Fitting a minibinder to a spore coat protein U-like protein

The surface this binder covers is a largely oily patch of strands and loops, rich in leucine and valine. It belongs to a spore coat protein U-like protein from Arenicella, and the sequence here may be just one domain of it. The binder has 68 residues, arranged as two helices joined by a loop. Nothing here was measured in a lab: all structures and binding effects are computational predictions.

Target sequence: MKHFSKISATFCASLLLSNAAFSATDSDTFEVRVLVADSCEIVANDLDFGTYDPLDAVPLLSAISTIDVECTLLTPFDVGIDAGQNGTGVADRKMIKDGSTETLDYTLGCVLSLPVASAILTNCATNWGNSPGVLGVGGDTFFGLGLGTLVGPLPIVMSGTIALGQDVPTGTYRDNPVTATVTF

Starting binder: MSEEAEKELEEKLRELRKQFREAEKKMEKKMKEHGLSPSESKRVKEFFREVERYVIKVVIEKNEEKNQ

The two are predicted to dock like this:
Amino acid sequence: MKHFSKISATFCASLLLSNAAFSATDSDTFEVRVLVADSCEIVANDLDFGTYDPLDAVPLLSAISTIDVECTLLTPFDVGIDAGQNGTGVADRKMIKDGSTETLDYTLGCVLSLPVASAILTNCATNWGNSPGVLGVGGDTFFGLGLGTLVGPLPIVMSGTIALGQDVPTGTYRDNPVTATVTF
Amino acid sequence: MSEEAEKELEEKLRELRKQFREAEKKMEKKMKEHGLSPSESKRVKEFFREVERYVIKVVIEKNEEKNQ
Repeated sequence: MKHFSKISATFCASLLLSNAAFSATDSDTFEVRVLVADSCEIVANDLDFGTYDPLDAVPLLSAISTIDVECTLLTPFDVGIDAGQNGTGVADRKMIKDGSTETLDYTLGCVLSLPVASAILTNCATNWGNSPGVLGVGGDTFFGLGLGTLVGPLPIVMSGTIALGQDVPTGTYRDNPVTATVTF
Repeated sequence: MSEEAEKELEEKLRELRKQFREAEKKMEKKMKEHGLSPSESKRVKEFFREVERYVIKVVIEKNEEKNQ
């Protein structure tokens, strides 16, 4: 009896609230989030000097390639190049003759003047190296800022040079691998 | 039509300038952390401005090509 009376009173109150609460609502909030991370991609293109004639009267043989870098907008980056496989450092790069121990000296440098004047802050024009500075101050790498996806990839021009007068045996000379690294 | 295209471009540029301001603050913090000299800091800031001008130029040029 006592328990039925309490249940009946609760039931009647529930019915009255049902009639009065046609538009009762409850709500809560939540966060939607994403991290857009800094990102870079690099493509290094082969550099081919073609034919080196040590009897040629010209003082230098040069060749051009590109290292293509795309980074998220304003992401600071450095592009470094290792010393290759056959020298003692970035100021002493050598190609080696296939099947031999004979070597041929060459250099790599970056070329100023692309769409961004980043080369003002870079020390890669002479012996492009692999030791970053601080925001382009010091070091021997190419320092840049990401141009974003609206602009797209930055083609960094790489210049190679072989000094003439190197009296070496005939054959094919290469330095492989040479590794370009974007750090961001 | 032309008014809509101008409004869309101006919003892109406003957002880009906002991103440049935020990135500049991060760069200034890094320059302080690494103890760059005043002349070194000035060169980094000048480079940042050159990149800013270039990105804005390309965004404008691409918008003009899109709306031809």

Residues numbered up to 68 below are the binder's, and all higher numbers are the target's. At the outset, the binder's first helix meets Leu73, Leu74, Val134 and Leu145, while its second runs from Val137 across to Leu150 and Val151. Each mutant is built on the current lead and compared with it, beginning with the starting design.

Suppose we introduce V44L/Y54I. What happens to binding? It is predicted to decrease. On the second helix, Leu44 meets the target's Leu135 just as valine did, but Ile54 gives up the tyrosine's hold on Pro115, Val116 and Leu147. Phe47 also loses Leu121. The shorter side chain at 54 probably cannot span those loops, though the two substitutions are not separated.

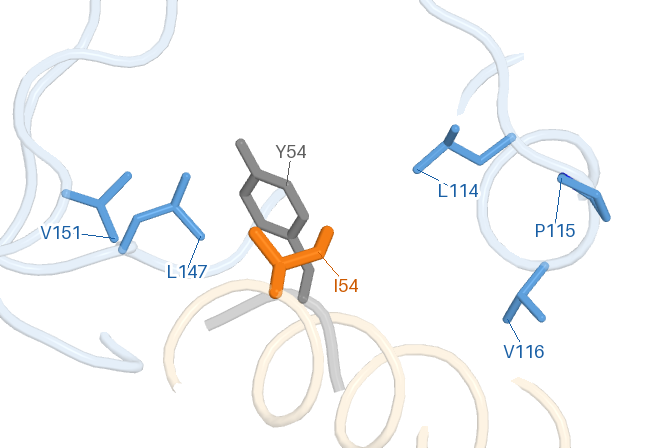
Y54I near the target's Pro115, Val116 and Leu147, with the old side chain gray, the new one orange and target residues blue. Only one of the repeated predictions is pictured each time, with dashes for its possible hydrogen bonds; some don't hold up in repeat predictions, and the text doesn't count them.

How is binding affected by V59P/K62H? Very negatively, in the prediction, which finds no reliable placement for the binder. In the lead, Val59 rests against Leu150, and Lys62 hydrogen bonds to the backbone of Leu150 and Val151. Proline may disrupt the second helix, and histidine lacks lysine's reach.

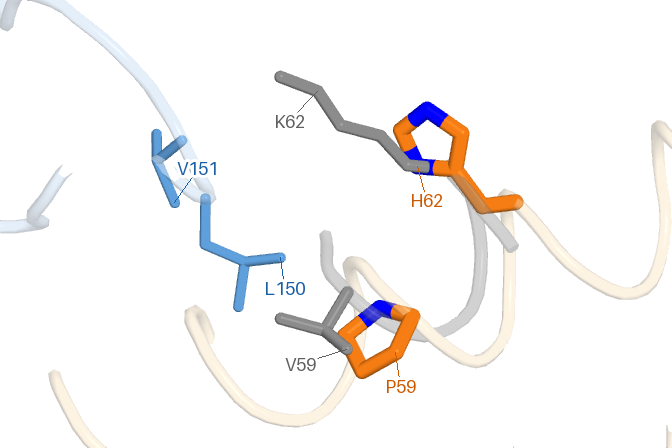
V59P/K62H beside the target's Leu150 and Val151.

If the current lead acquires M27V/Y54I/V58T, which way would binding move? Sharply downward, most likely, as the modelled complex becomes uncertain. Met27 on the first helix had touched Leu145, while Tyr54 covered its loops and Val58 met Val151. Shortening two of these side chains plausibly costs too much packing, but no single substitution can be blamed.

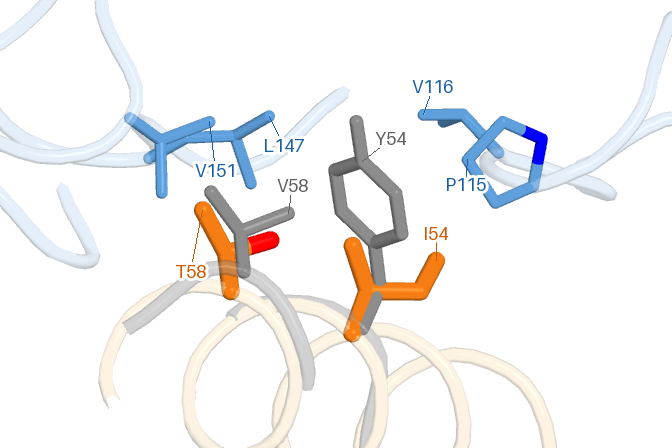
Y54I/V58T with the target's Pro115, Val116, Leu147 and Val151.

What is the binding outcome of K45V/V51T? A predicted improvement. Position 45 on the second helix stays clear of the target before and after. Thr51 keeps the valine's contact with Leu145 and adds Leu74, which Glu52 now reaches too. Threonine is nearly the same shape as valine, so a subtle reseating of the helix may be responsible, and either substitution could cause it. This mutant becomes the current lead.

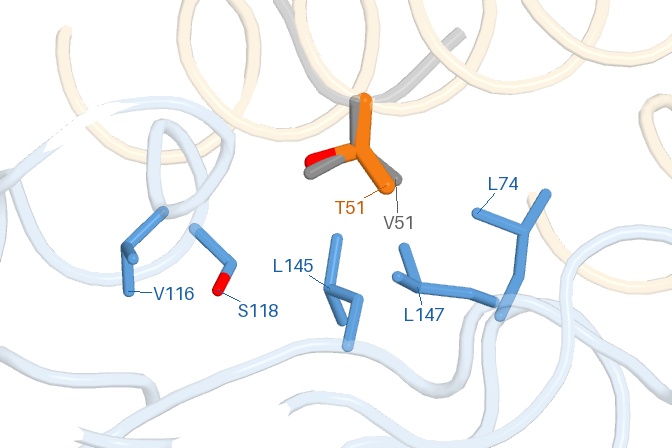
V51T among the target's Leu74, Leu145 and Leu147.

Say we bring in L36P/F47A/V58S. What does binding do? It is predicted to fall steeply, with no dependable bound arrangement. The lead's Phe47 touches Ala117, Ser118, Leu121 and the strand from Phe143 to Leu145, an area alanine cannot cover. That is an obvious suspect, but the mutant also alters Leu36, the loop residue against Val134, and puts a small polar group opposite Val151.

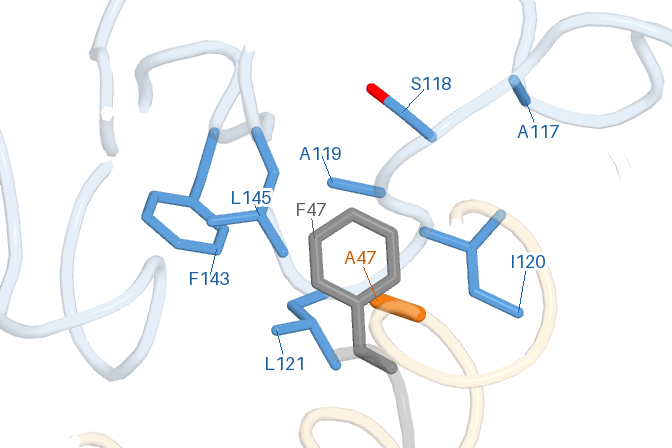
F47A with the target's Ser118, Leu121, Phe143 and Leu145.

How does binding respond to F20T/M27H/T51F? Negatively, according to the model. Phe51 adds Leu73, Gly146 and Leu147 to the threonine's partners, and His27 meets Pro76 and Leu135, where methionine only grazed the latter. However, Thr20 merely brushes Leu74, whereas phenylalanine covered both it and Leu73. Gln19, Lys30 and Phe48 also lose contacts. Extra bulk at 51 may come at the expense of the fit nearby.

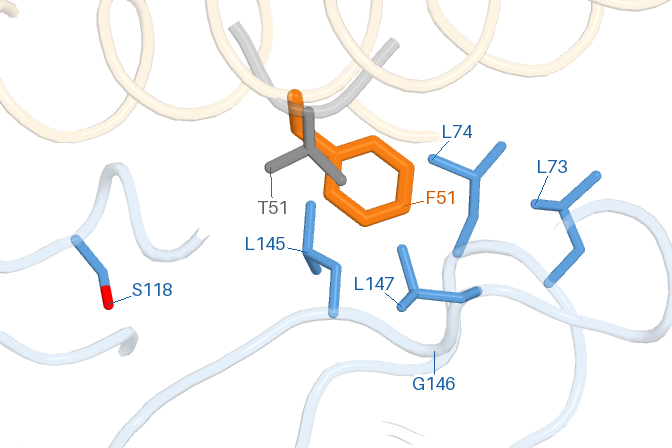
T51F near the target's Leu73, Leu74, Leu145 and Leu147.

Were the lead to gain R43K/F48N/V58A, where would binding go? Far downward, most likely, since the model cannot settle on a position for the binder. These second-helix sites had met Leu121 (Arg43), Leu74 and Leu145 (Phe48), and Val151 (Val58). A polar asparagine facing leucines and a trimmed side chain at 58 could both suit this greasy surface poorly.

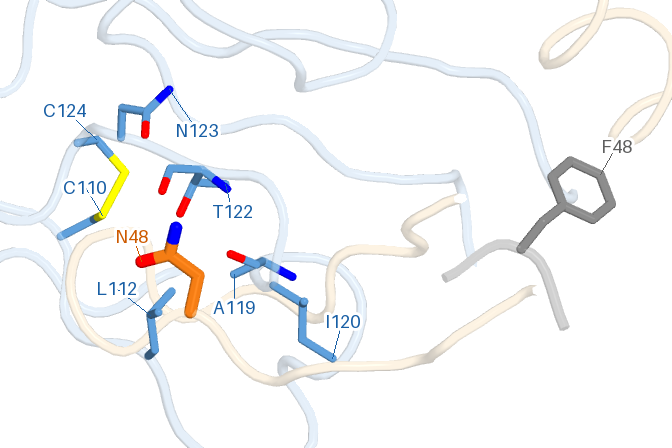
F48N overlaid on the lead's pose, with the target's Leu112, Ala119 and Ile120 among the residues drawn.

What comes of L16T/Y54F? A large predicted reduction, with the docking left in doubt. Leu16 on the first helix only skims Leu73 and Leu150, and Phe54 retains the ring that lay against Pro115 and Leu147. The contacts do not explain so big a drop. The tyrosine's hydroxyl may matter, or threonine may weaken the first helix.

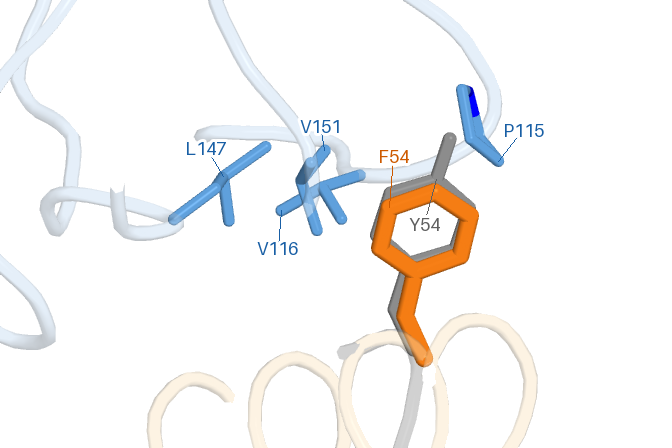
Y54F beside the target's Pro115, Val116, Leu147 and Val151.

Suppose we make F20L/E40R/E50P. What happens to binding? It is expected to decrease greatly, and no trustworthy complex emerges. Phe20 had covered Leu73 and Leu74, and Glu40, whose charge is now reversed, had leaned on Val137. Glu50 had no lasting partner on the target, but a proline there could kink the second helix between Phe47 and Tyr54.

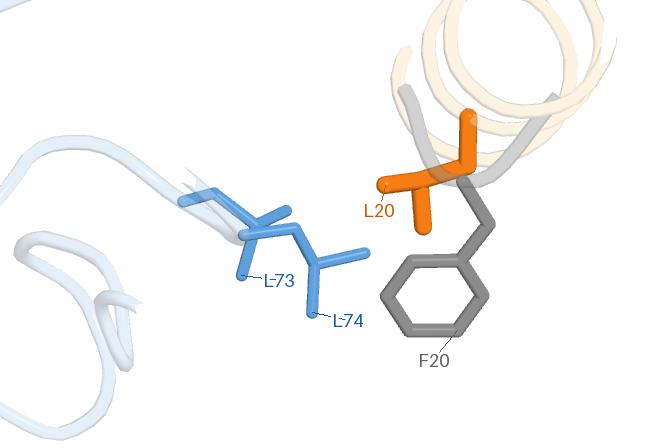
F20L overlaid on the lead's pose, next to the target's Leu73 and Leu74.

How is binding affected by K30F/H34Q/K62R? Adversely, by prediction. On the first helix, Phe30 and Gln34 keep their predecessors' contacts with Leu135 and Val134. Arg62 preserves the backbone hydrogen bonds and also leans on Val151. Elsewhere, Gln19 and Phe20 leave Leu73 and Thr51 leaves Leu74, but the contacts offer no firm explanation.

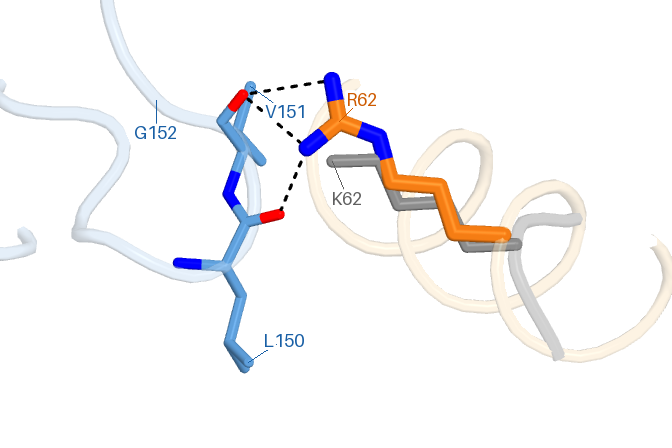
K62R with the target's Leu150, Val151 and Gly152.

If the current lead takes on F48L/E52R, which direction would binding move? Downward, most likely. Leu48 only grazes Leu145, where phenylalanine engaged both it and Leu74, and Arg52 drops the glutamate's contact with Leu74. Met27 gains Leu135, while Gln19 and Phe20 again leave Leu73 and Thr51 leaves Leu74. Which substitution does the harm is unresolved.

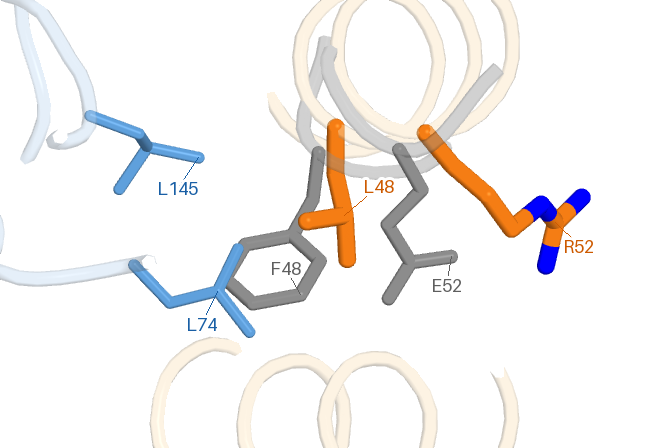
F48L/E52R near the target's Leu74 and Leu145.

What is the binding outcome of R43Y/F47V/V58F? A severe predicted reduction, leaving the binder's placement unclear. Valine is too short to replace the ring that spanned Ala117 to Leu145 at the center of the patch. New rings at 43 and 58, opposite Leu121 and Val151, may add crowding. Both mutants lacking Phe47 fare badly, though each has other changes.

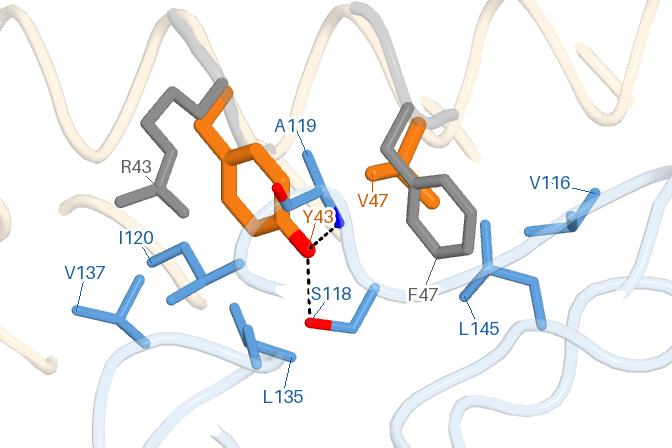
R43Y/F47V among the target's Ser118, Ile120, Leu135 and Leu145.

Say we introduce K18R/F48V/E50D. What does binding do? It is predicted to increase. Positions 18 and 50 stay off the target, and Val48 gives up Leu74 and only brushes Leu145. Met27 now engages both Leu135 and Leu145, perhaps settling into room the ring vacated. Gln19, Phe20 and Thr51 shed the same contacts as with F48L/E52R, so those losses alone seem not to decide the outcome. No one substitution can claim the gain, and all three enter the current lead.

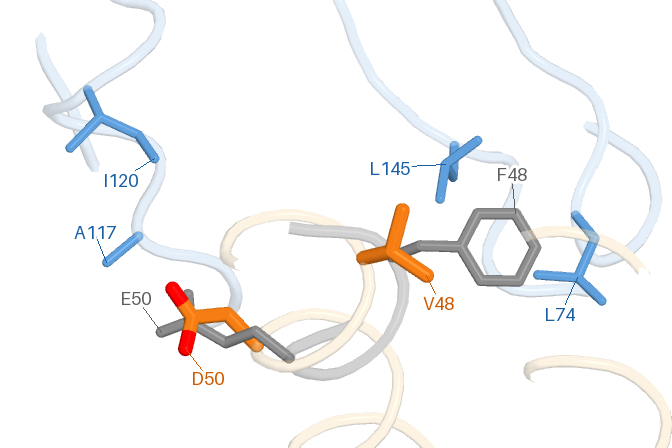
F48V/E50D with the target's Leu74, Ala117, Ile120 and Leu145.

How does binding respond to K12L/K30M/V58T? Hardly at all, in the model. Leu12 on the first helix reaches Leu150, where lysine had no partner, and Lys62 picks up a hydrogen bond to the Val151 backbone. Met30 and Thr58 maintain the contacts with Leu135 and Val151. The additions bring no clear net benefit, so the lead is unchanged.

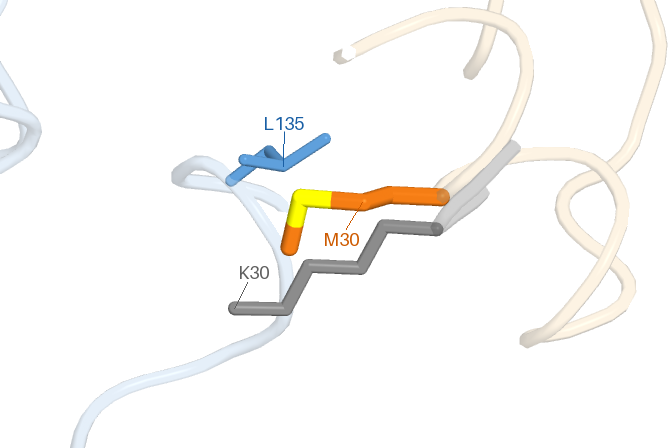
K30M beside the target's Leu135.

Were the lead to acquire K30M/R43D, where would binding go? Probably nowhere, as the prediction stays flat. Met30 again takes over lysine's contact with Leu135. Asp43 touches Ile120, as arginine does in this lead, despite the opposite charge. Neither site appears to need a positive side chain.

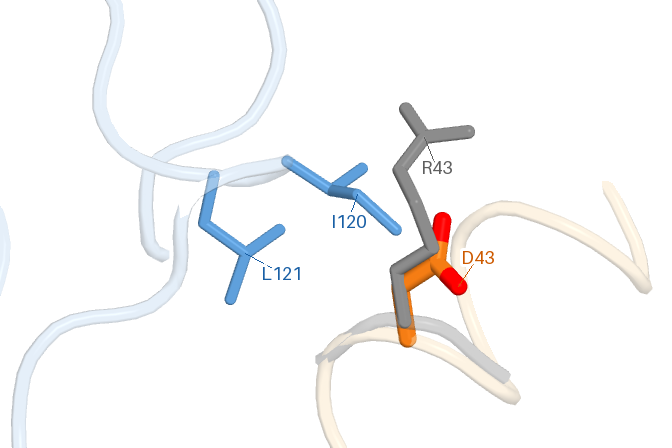
R43D near the target's Ile120 and Leu121.

What comes of R14E/H34N/V58T? No meaningful predicted shift. Position 14 remains away from the target, Asn34 keeps Val134 and Thr58 keeps Val151, with Lys62 again gaining a hydrogen bond there. Threonine seems an adequate stand-in for valine at 58, which suggests that M27V/Y54I/V58T suffered mainly from its other substitutions.

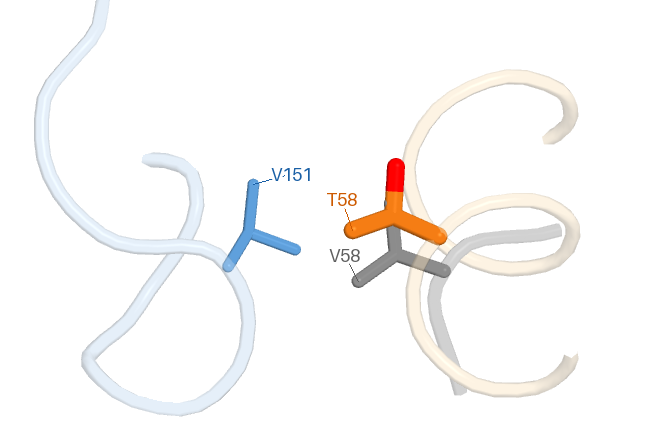
V58T against the target's Val151.

Suppose we try R21K/M27H. What happens to binding? It is predicted to drop sharply, and the binder's position becomes unreliable. Arg21 has no lasting target contact, whereas Met27 bridges Leu135 and Leu145. A rigid, polar histidine plausibly fits badly between them. An earlier mutant with His27 did stay docked, so the cost may depend on its neighbors, and R21K cannot be excluded.

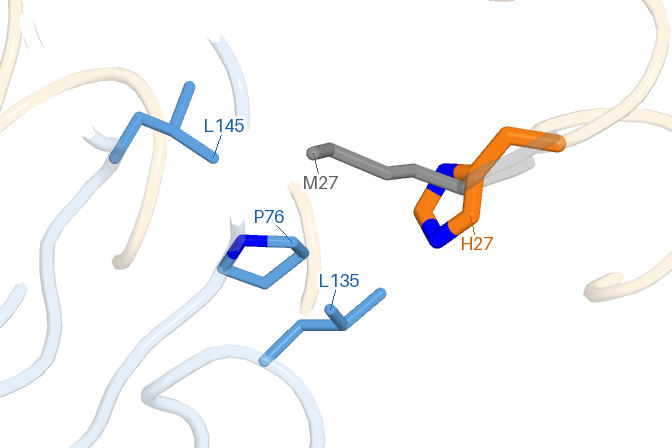
M27H overlaid on the lead's pose, with the target's Pro76, Leu135 and Leu145.

The best design overall combines K45V/V51T with K18R/F48V/E50D. It is predicted to bind far better than the start, and its interface is modelled with confidence.

Final binder: MSEEAEKELEEKLRELRRQFREAEKKMEKKMKEHGLSPSESKRVVEFVRDTERYVIKVVIEKNEEKNQ

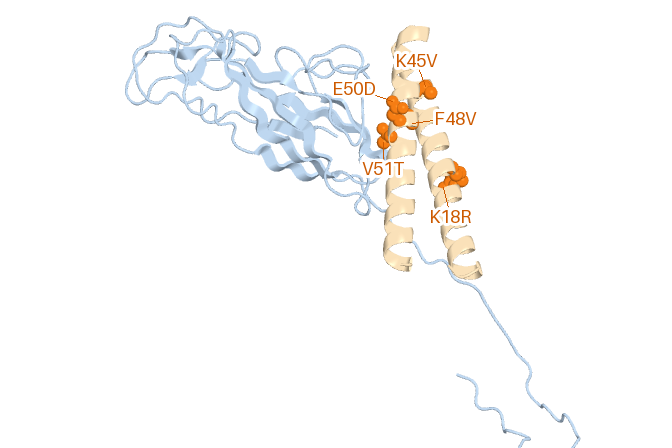
The final complex, with the target pale blue, the binder pale orange and side chains that differ from the start as orange spheres.

For this target, the predictions favor a largely hydrophobic face on two unbroken helices, though every lesson comes from grouped substitutions. They favor keeping the aromatic Phe47 over Leu121 and the Phe143 to Leu145 strand, Tyr54 across Pro115, Val116 and Leu147, and Phe20 on Leu74. A flexible, nonpolar Met27 suits the space between Leu135 and Leu145, with compact branched residues, Val48 and Thr51, nearby. At the end of the second helix, valine or threonine serves at 58, alongside Val59 on Leu150 and Lys62 reaching the target's backbone.

Positions 30, 34 and 43 appear more forgiving. The predictions argue against prolines within the second helix, smaller side chains at 47 or 54, and histidine at 27, and they give no reason to add bulk simply to touch more of the target.